Side-Chain Preferences of a Minibinder Against Paenibacillus alba Alkyl Hydroperoxide Reductase

The surface that the binder covers on alkyl hydroperoxide reductase from Paenibacillus alba spans two helical stretches and nearby loops, and mixes hydrophobic side chains with acidic ones. All structures and binding outcomes described here come from computation rather than experiment.

Target sequence: MKSQLIKDTGPEKGEEILTQTFRSYDGNDIELNFASNGATLICLSLYCSHCVDLLPQISVIREQSGLEVYLFIDGDKEDLVELSEYFQWDFSLILLSIDQMFSCFQVSHHPFVIVVDGYGIVKSKGIIYNAEDFIKLTQMTEVV

Starting binder sequence: QNQQQNEEAEKIIKELFEFFREIAEIYEKLAQTFGSEDIEEVKEAYKKMFRALLKMLKQLRQQ

The predicted pose of the binder on its target:
Amino acid sequence: MKSQLIKDTGPEKGEEILTQTFRSYDGNDIELNFASNGATLICLSLYCSHCVDLLPQISVIREQSGLEVYLFIDGDKEDLVELSEYFQWDFSLILLSIDQMFSCFQVSHHPFVIVVDGYGIVKSKGIIYNAEDFIKLTQMTEVV
Amino acid sequence: QNQQQNEEAEKIIKELFEFFREIAEIYEKLAQTFGSEDIEEVKEAYKKMFRALLKMLKQLRQQ
């Protein structure tokens, strides 16, 4: 029995998130690009009540951070199309299963956020339930 | 009139978001109780309902 051997804490702070290519929800390839500022990676599942509750706040999180957003959602392609059209999302949206979120980012609790700098180094990570949690998370950035 | 229509649409939108969250919560509890592999038919029904409600939300917002 392999029950709770792996703790879902996401990647460790200070760890490098390697660039990799994902399939966008609409079929195009997306390579993670952290630019000079970094990026915010957000992992959601449409089968998680807290994630559904967070959906209207993703655009606010992007605006408040000023960082590029990569939104990973466990769901079906058609649902991502409808969500993107409803919320008018203009950032990267990637269909990614729960298992893939774990293998790629060590994430198994949702909603989960990872903030990286321009080198892909994890500065902040954790579970959030709203935009206010995101602000707190980013204010908890590692002190040098 | 327009004000009354807008107030009614906003109320329906609010009720639809509350419904979304409630359905997701129930599904989450069922998956936790029975295991996600054992409730495939419930998952498919949830997906169809979620999709239908999203389309209705889009229609309400475009009014």
């Amino acid at each position: 029995m392999k029950s709770q051997l792996i703790k879902d804490t996401g990647p460790e702070k200070g760890e490098e998130i390697l660039t990799q290519t994902f399939r966008s929800y609409d079929g195009n390839d997306i390579e993670l690009n952290f630019a000079s500022n970094g990026a915010t990676l957000i992992c959601l599942s449409l089968y998680c009540s807290h994630c559904v509750d967070l959906l209207p706040q993703i655009s606010v999180i992007r605006e408040q951070s000023g960082l590029e957003v990569y939104l990973f959602i466990d769901g079906d392609k058609e649902d991502l199309v409808e969500l993107s059209e409803y919320f008018q999302w203009d950032f990267s949206l990637i269909l990614l299963s729960i298992d893939q979120m774990f293998s790629c980012f060590q994430v198994s609790h949702h909603p989960f956020v990872i903030v990286v700098d321009g080198y892909g180094i994890v500065k902040s990570k954790g579970i959030i339930y709203n935009a206010e949690d995101f602000i707190k998370l980013t204010q908890m950035t590692e002190v040098v | 009139q327009n004000q009354q229509q807008n107030e009614e649409a906003e109320k329906i939108i609010k009720e639809l978001f509350e419904f979304f969250r409630e359905i997701a919560e129930i599904y989450e509890k069922l998956a936790q109780t029975f295991g996600s592999e054992d409730i495939e038919e419930v998952k498919e029904a949830y997906k169809k309902m979620f999709r239908a409600l999203l389309k209705m939300l889009k229609q309400l917002r475009q009014q």

The 63-residue binder presents two helices. The first lies along target residues Tyr47 to Pro56 and reaches Tyr86 and Phe87, while the second meets target Leu46, Tyr47 and the acidic stretch from Asp76 to Tyr86. Each variant is compared with the parent sequence, meaning the best design up to that point.

1. In this binder, Arg21Tyr is predicted to reduce binding sharply. Arg21, on the first helix, rests against target Asp53, whereas the variant has no reliably modelled complex. A flexible, positive side chain probably suits this acidic neighbour better than a neutral ring does.

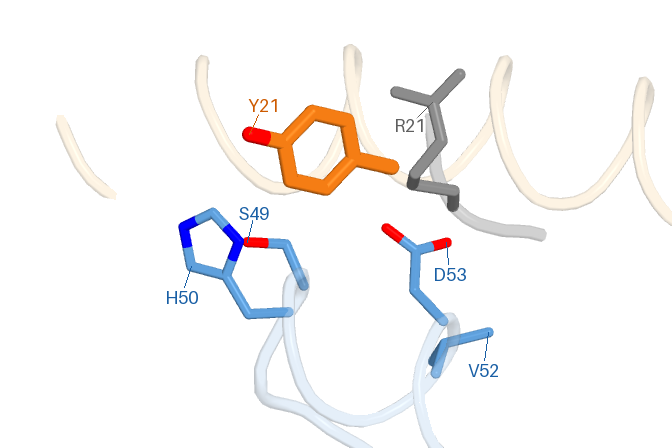
Arg21Tyr beside target Ser49, His50, Val52 and Asp53, with the old side chain gray, the new one orange and target residues blue. Here and below, any dashes link polar atoms that lie close in one sampled model; the discussion ignores those that don't recur across predictions.

2. On the matter of Ser36Glu, predicted binding improves. Neither residue at this binder loop position makes lasting contact with the target, and binder Leu54 loses its contact with target Glu82, so the contacts do not explain the gain. The change enters the parent sequence.

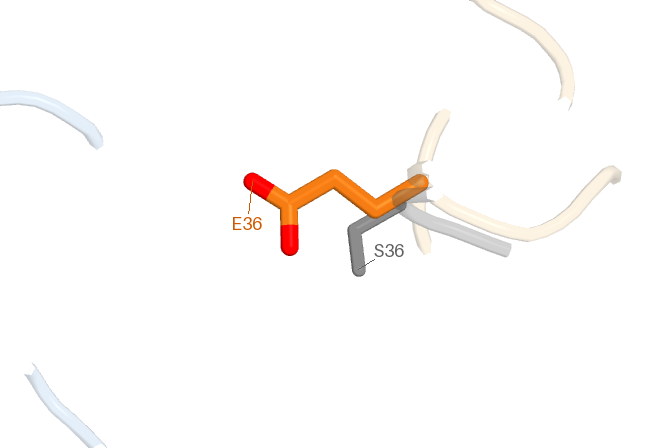
Ser36Glu, with no target residue close enough to be drawn.

3. The computed verdict on Asn6Gln+Leu54Phe+Leu57Asn is greatly reduced binding. Asn6 lies off the interface, but on the second helix Leu54 meets target Asp79 and Leu83, and Leu57 meets target Tyr86. The variant cannot be placed with confidence. Added bulk at 54 or polarity at 57 could be responsible, but the effects cannot be separated.

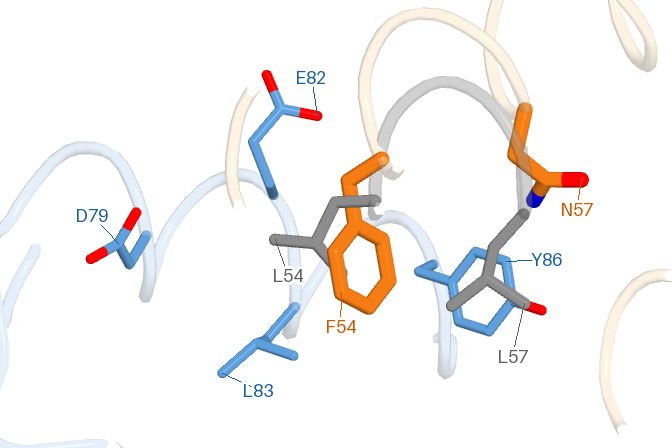
Leu54Phe and Leu57Asn with target Asp79, Glu82, Leu83 and Tyr86.

4. With Leu57Pro, binding is expected to fall far below that of the parent sequence. Proline still touches target Tyr86, and binder Leu54 and Lys55 gain contact with target Glu82. However, binder Phe17, Phe20 and Tyr46 lose their contacts with target Pro56, Val52 and Leu46, respectively. Proline lacks the backbone hydrogen bond donor a helix needs, and such distant losses suggest that it shifts the whole binder.

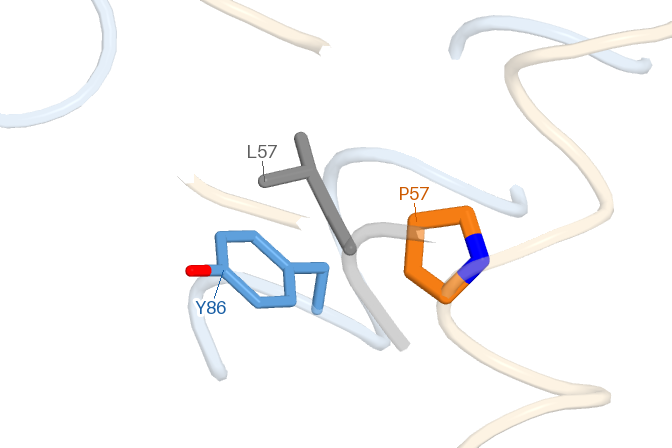
Leu57Pro beside target Tyr86.

5. In this binder, Phe20Tyr+Lys58Pro+Arg61Tyr greatly reduces predicted binding. In the parent sequence, Phe20 touches target Val52, Lys58 forms salt bridges with target Glu82 and Glu85, and Arg61 hydrogen-bonds to the backbone of target Tyr86. No dependable arrangement emerges for the variant. Proline is a plausible cause, since it removes a charge and strains the helix, but it is not tested alone.

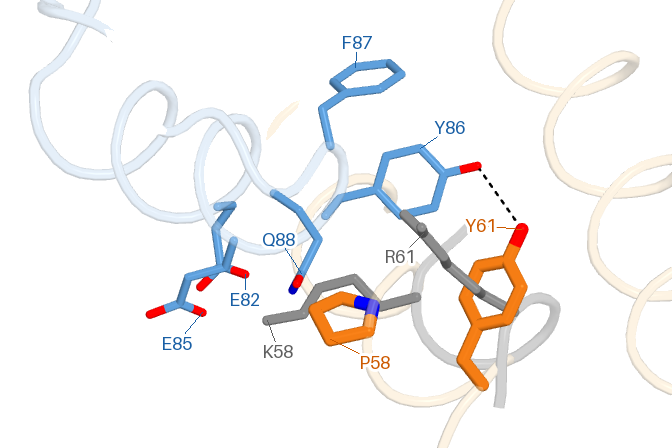
Lys58Pro and Arg61Tyr with target Glu82, Glu85, Tyr86, Phe87 and Gln88.

6. On the matter of Lys47Phe, modelled binding suffers severely. Binder Lys47, on the second helix, lies against target Tyr47 and forms a salt bridge with target Asp76. With phenylalanine the binder's position becomes uncertain, perhaps because a rigid ring fits poorly where a slender chain lay.

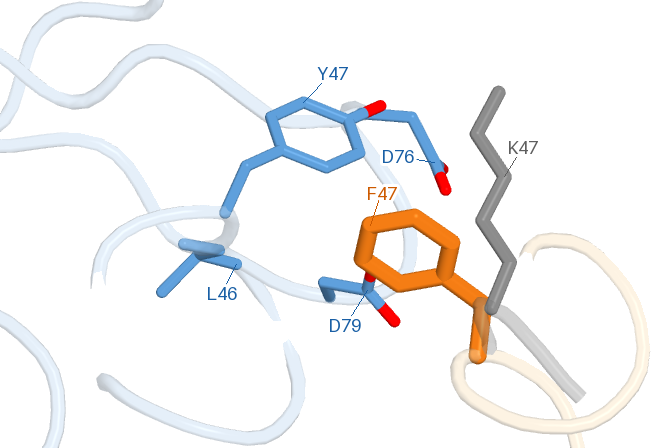
Lys47Phe among target Leu46, Tyr47, Asp76 and Asp79.

7. The verdict on Phe17Trp is improved predicted binding. On the first helix, Phe17 contacts target Pro56, Tyr86 and Phe87. Tryptophan keeps these partners and also reaches target Val52 and Leu55, so its larger ring appears to fill this hydrophobic patch more completely. Trp17 joins Glu36 in the parent sequence.

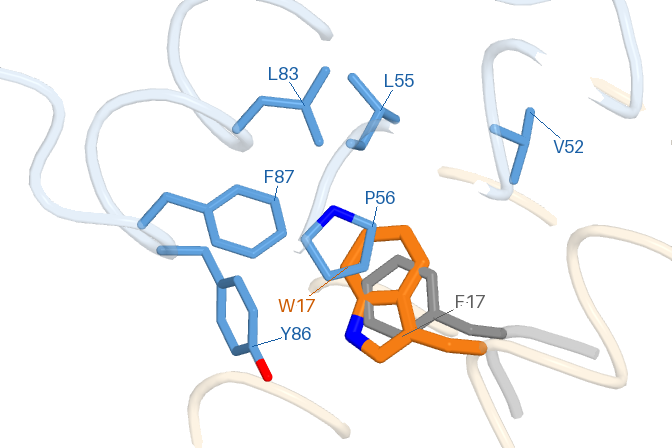
Phe17Trp with target Val52, Leu55, Pro56, Leu83, Tyr86 and Phe87.

8. For Glu25Arg+Leu54Tyr+Arg61Asp, binding is expected to decrease steeply. Binder position 25 only grazes target Ser49, before and after. Tyr54 adds hydrogen bonds to the target backbone at Glu82, Leu83 and Tyr86, but Asp61 lacks the arginine's hydrogen bond to Tyr86. Binder Lys47 also fits less closely against target Asp76, and binder Phe50 leaves target Leu46. The tyrosine may displace the helix, or the aspartate may be repelled by the acidic surface; neither is isolated.

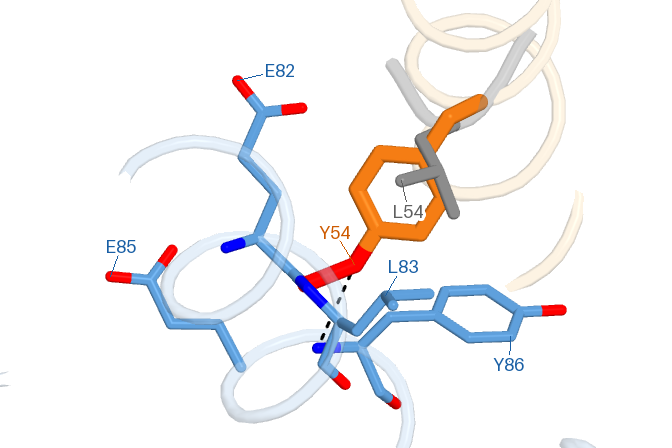
Leu54Tyr with target Glu82, Leu83, Glu85 and Tyr86.

9. In this binder, Glu28Asp+Lys47Thr+Leu54Val is predicted to weaken binding greatly. Glu28, on the first helix, hydrogen-bonds to the backbone and side chain of target Ser49. The shorter aspartate loses these bonds, and Thr47 loses the salt bridge to target Asp76, while Val54 retains target Glu82 and Leu83. New interactions, including a salt bridge from binder Lys55 to target Glu78, do not compensate. Insufficient reach is a reasonable inference, though no single change can be blamed.

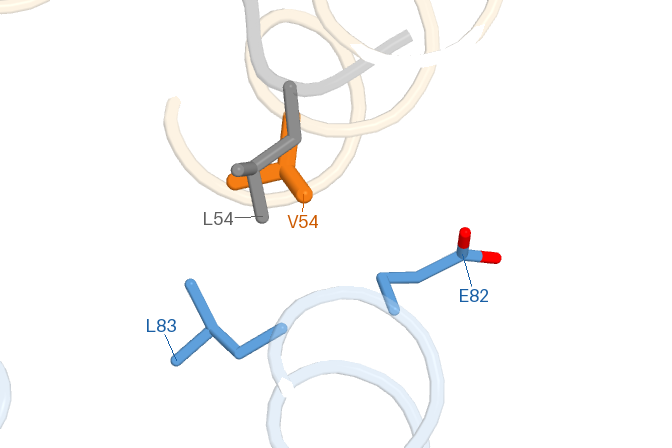
Leu54Val beside target Glu82 and Leu83.

10. On the matter of Asn2Ser, predicted binding is essentially unaffected. Neither side chain engages the target from this position near the binder's amino terminus, and the parent sequence keeps Asn2.

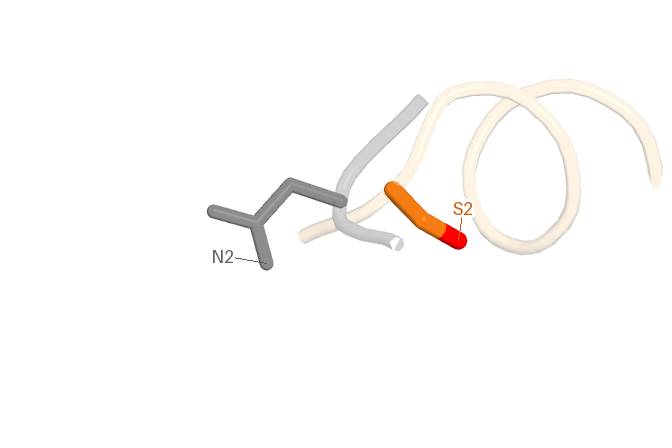
Asn2Ser, with no target residue near enough to appear.

11. The computed verdict on Glu25Gln+Tyr27Ser+Phe50Val is much weaker binding. Binder Glu25 only brushes target Ser49, but Tyr27 rests on target Tyr47, and Phe50 contacts target Leu46, Asp79 and Leu83. The variant yields no trustworthy complex. Removing an aromatic ring from each helix probably leaves gaps at the interface, although the share of each change is unknown.

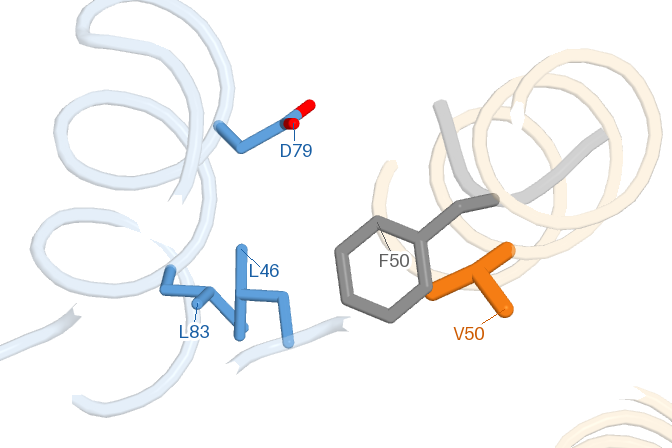
Phe50Val with target Leu46, Asp79 and Leu83, the variant laid onto the earlier design's pose.

12. With Lys47Met, binding is expected to stay about level with the parent sequence. Methionine gives up the salt bridge to target Asp76 but keeps target Tyr47 and touches Asp79, while binder Arg61 loses its hydrogen bond to target Tyr86. Taken with the phenylalanine result, this suggests that a long, flexible shape matters more here than charge. Lys47 is retained.

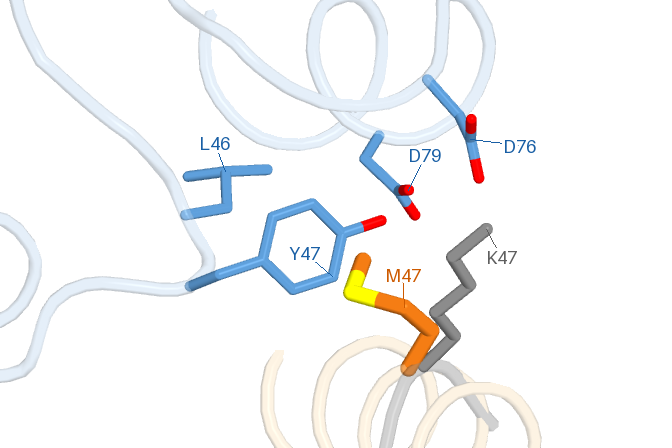
Lys47Met among target Leu46, Tyr47, Asp76 and Asp79.

13. In this binder, Glu28Trp lowers predicted binding by a wide margin. The glutamate's hydrogen bonds to target Ser49 disappear, and tryptophan makes only glancing contact with target Tyr47 and Cys48. The bulky ring apparently offers no substitute for a well-placed hydrogen bond acceptor.

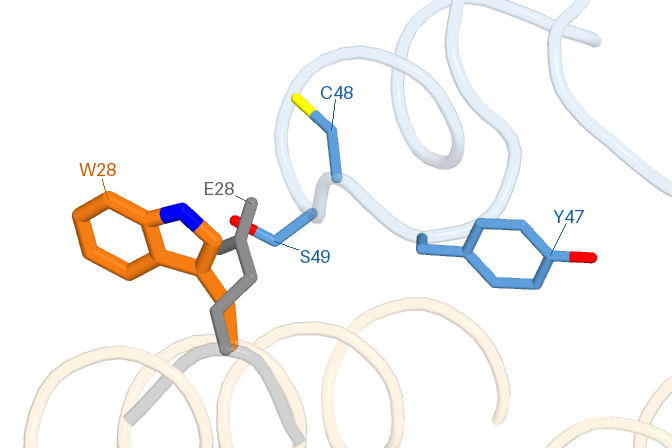
Glu28Trp with target Tyr47, Cys48 and Ser49.

14. On the matter of Glu28Ile, modelled binding suffers heavily. Isoleucine stays against target Cys48 but cannot hydrogen-bond to Ser49. Binder Trp17 also loses target Pro56, while binder Lys55 gains target Glu82. Aspartate, tryptophan and isoleucine all forfeit the Ser49 bonds, which suggests that this site needs both the length and the carboxylate of glutamate.

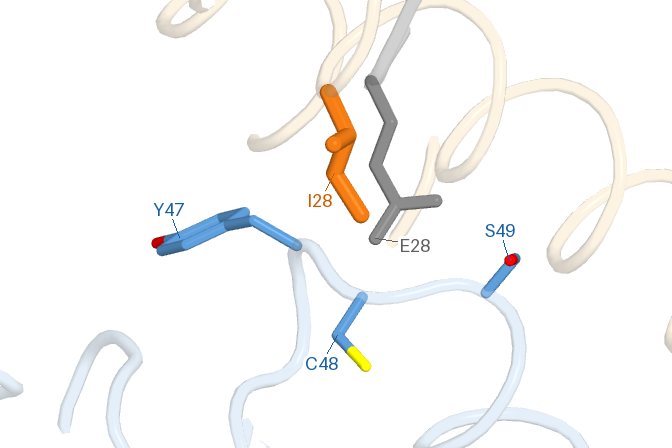
Glu28Ile with target Tyr47, Cys48 and Ser49.

15. The verdict on Arg61Asn is roughly unchanged predicted binding. Near the end of the binder's second helix, asparagine still lies against target Tyr86 but lacks the arginine's hydrogen bond, which therefore seems dispensable. The parent sequence keeps Arg61.

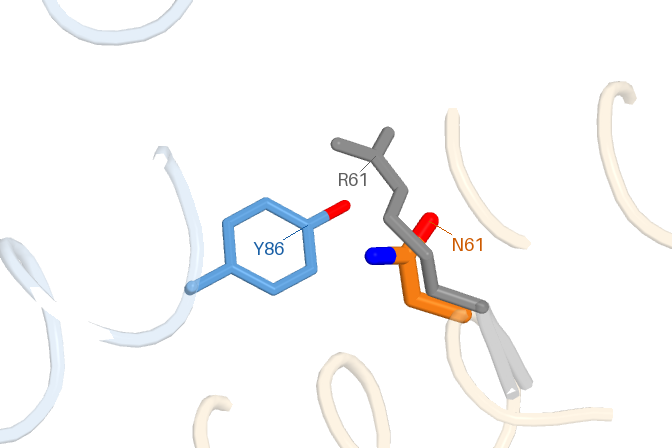
Arg61Asn beside target Tyr86.

16. For Asn6Glu+Phe20Leu+Leu54Met, binding is expected to increase relative to the parent sequence. Binder position 6 remains off the interface, and Leu20 touches target Val52 more lightly than phenylalanine does. Met54 keeps target Glu82 and Leu83 and extends to Tyr86. Binder Trp17 gains a hydrogen bond to that tyrosine, while binder Lys47 loosens against target Asp76. Methionine's flexibility may help, but the gain belongs to the combination, which is carried forward.

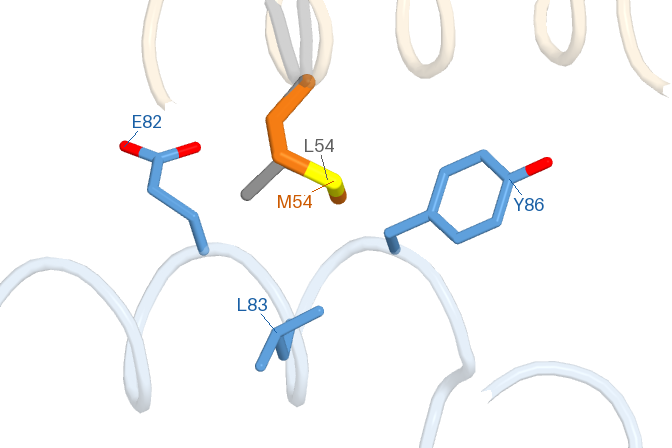
Leu54Met with target Glu82, Leu83 and Tyr86.

The best design overall is variant 16, which differs from the start by Asn6Glu+Phe17Trp+Phe20Leu+Ser36Glu+Leu54Met. Its interface is modelled with confidence, and its predicted binding is far better than that of the starting binder.

Final binder sequence: QNQQQEEEAEKIIKELWEFLREIAEIYEKLAQTFGEEDIEEVKEAYKKMFRALMKMLKQLRQQ

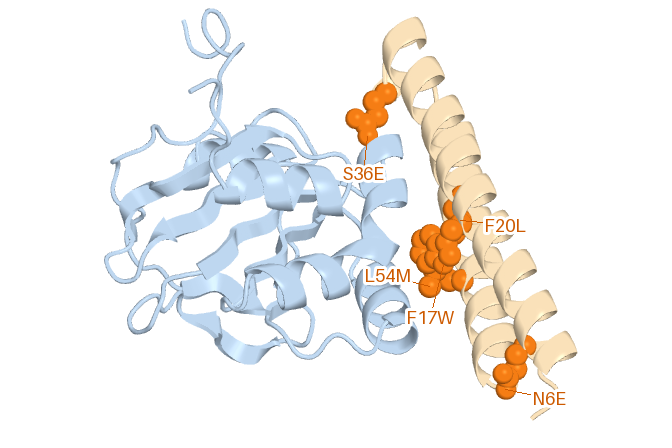
The whole final complex, with the target pale blue, the binder pale orange and side chains that differ from the start as orange spheres.

On the binder's first helix, the predictions favor tryptophan at 17 for the hydrophobic patch around target Pro56, Tyr86 and Phe87, arginine at 21 beside target Asp53, and glutamate at 28 to hydrogen-bond with target Ser49. On the second, they favor a long, flexible side chain at 47, and methionine at 54 and leucine at 57 against target Tyr86, although Met54 is supported only in combination. Binder Tyr27, Tyr46 and Phe50 cover target Leu46 and Tyr47, while Arg51 and Lys58 pair with the target's acidic stretch; these persist in the final model but are not tested singly. Position 61 tolerates asparagine, and glutamate is favored at 36 for reasons the contacts do not reveal. The predictions argue against proline in the second helix, aromatic replacements at 21 and 47, and any change at 28 that abandons target Ser49. Aromatic residues at 54 and the removal of rings at 27 and 50 also warrant caution, though that evidence comes only from combined changes.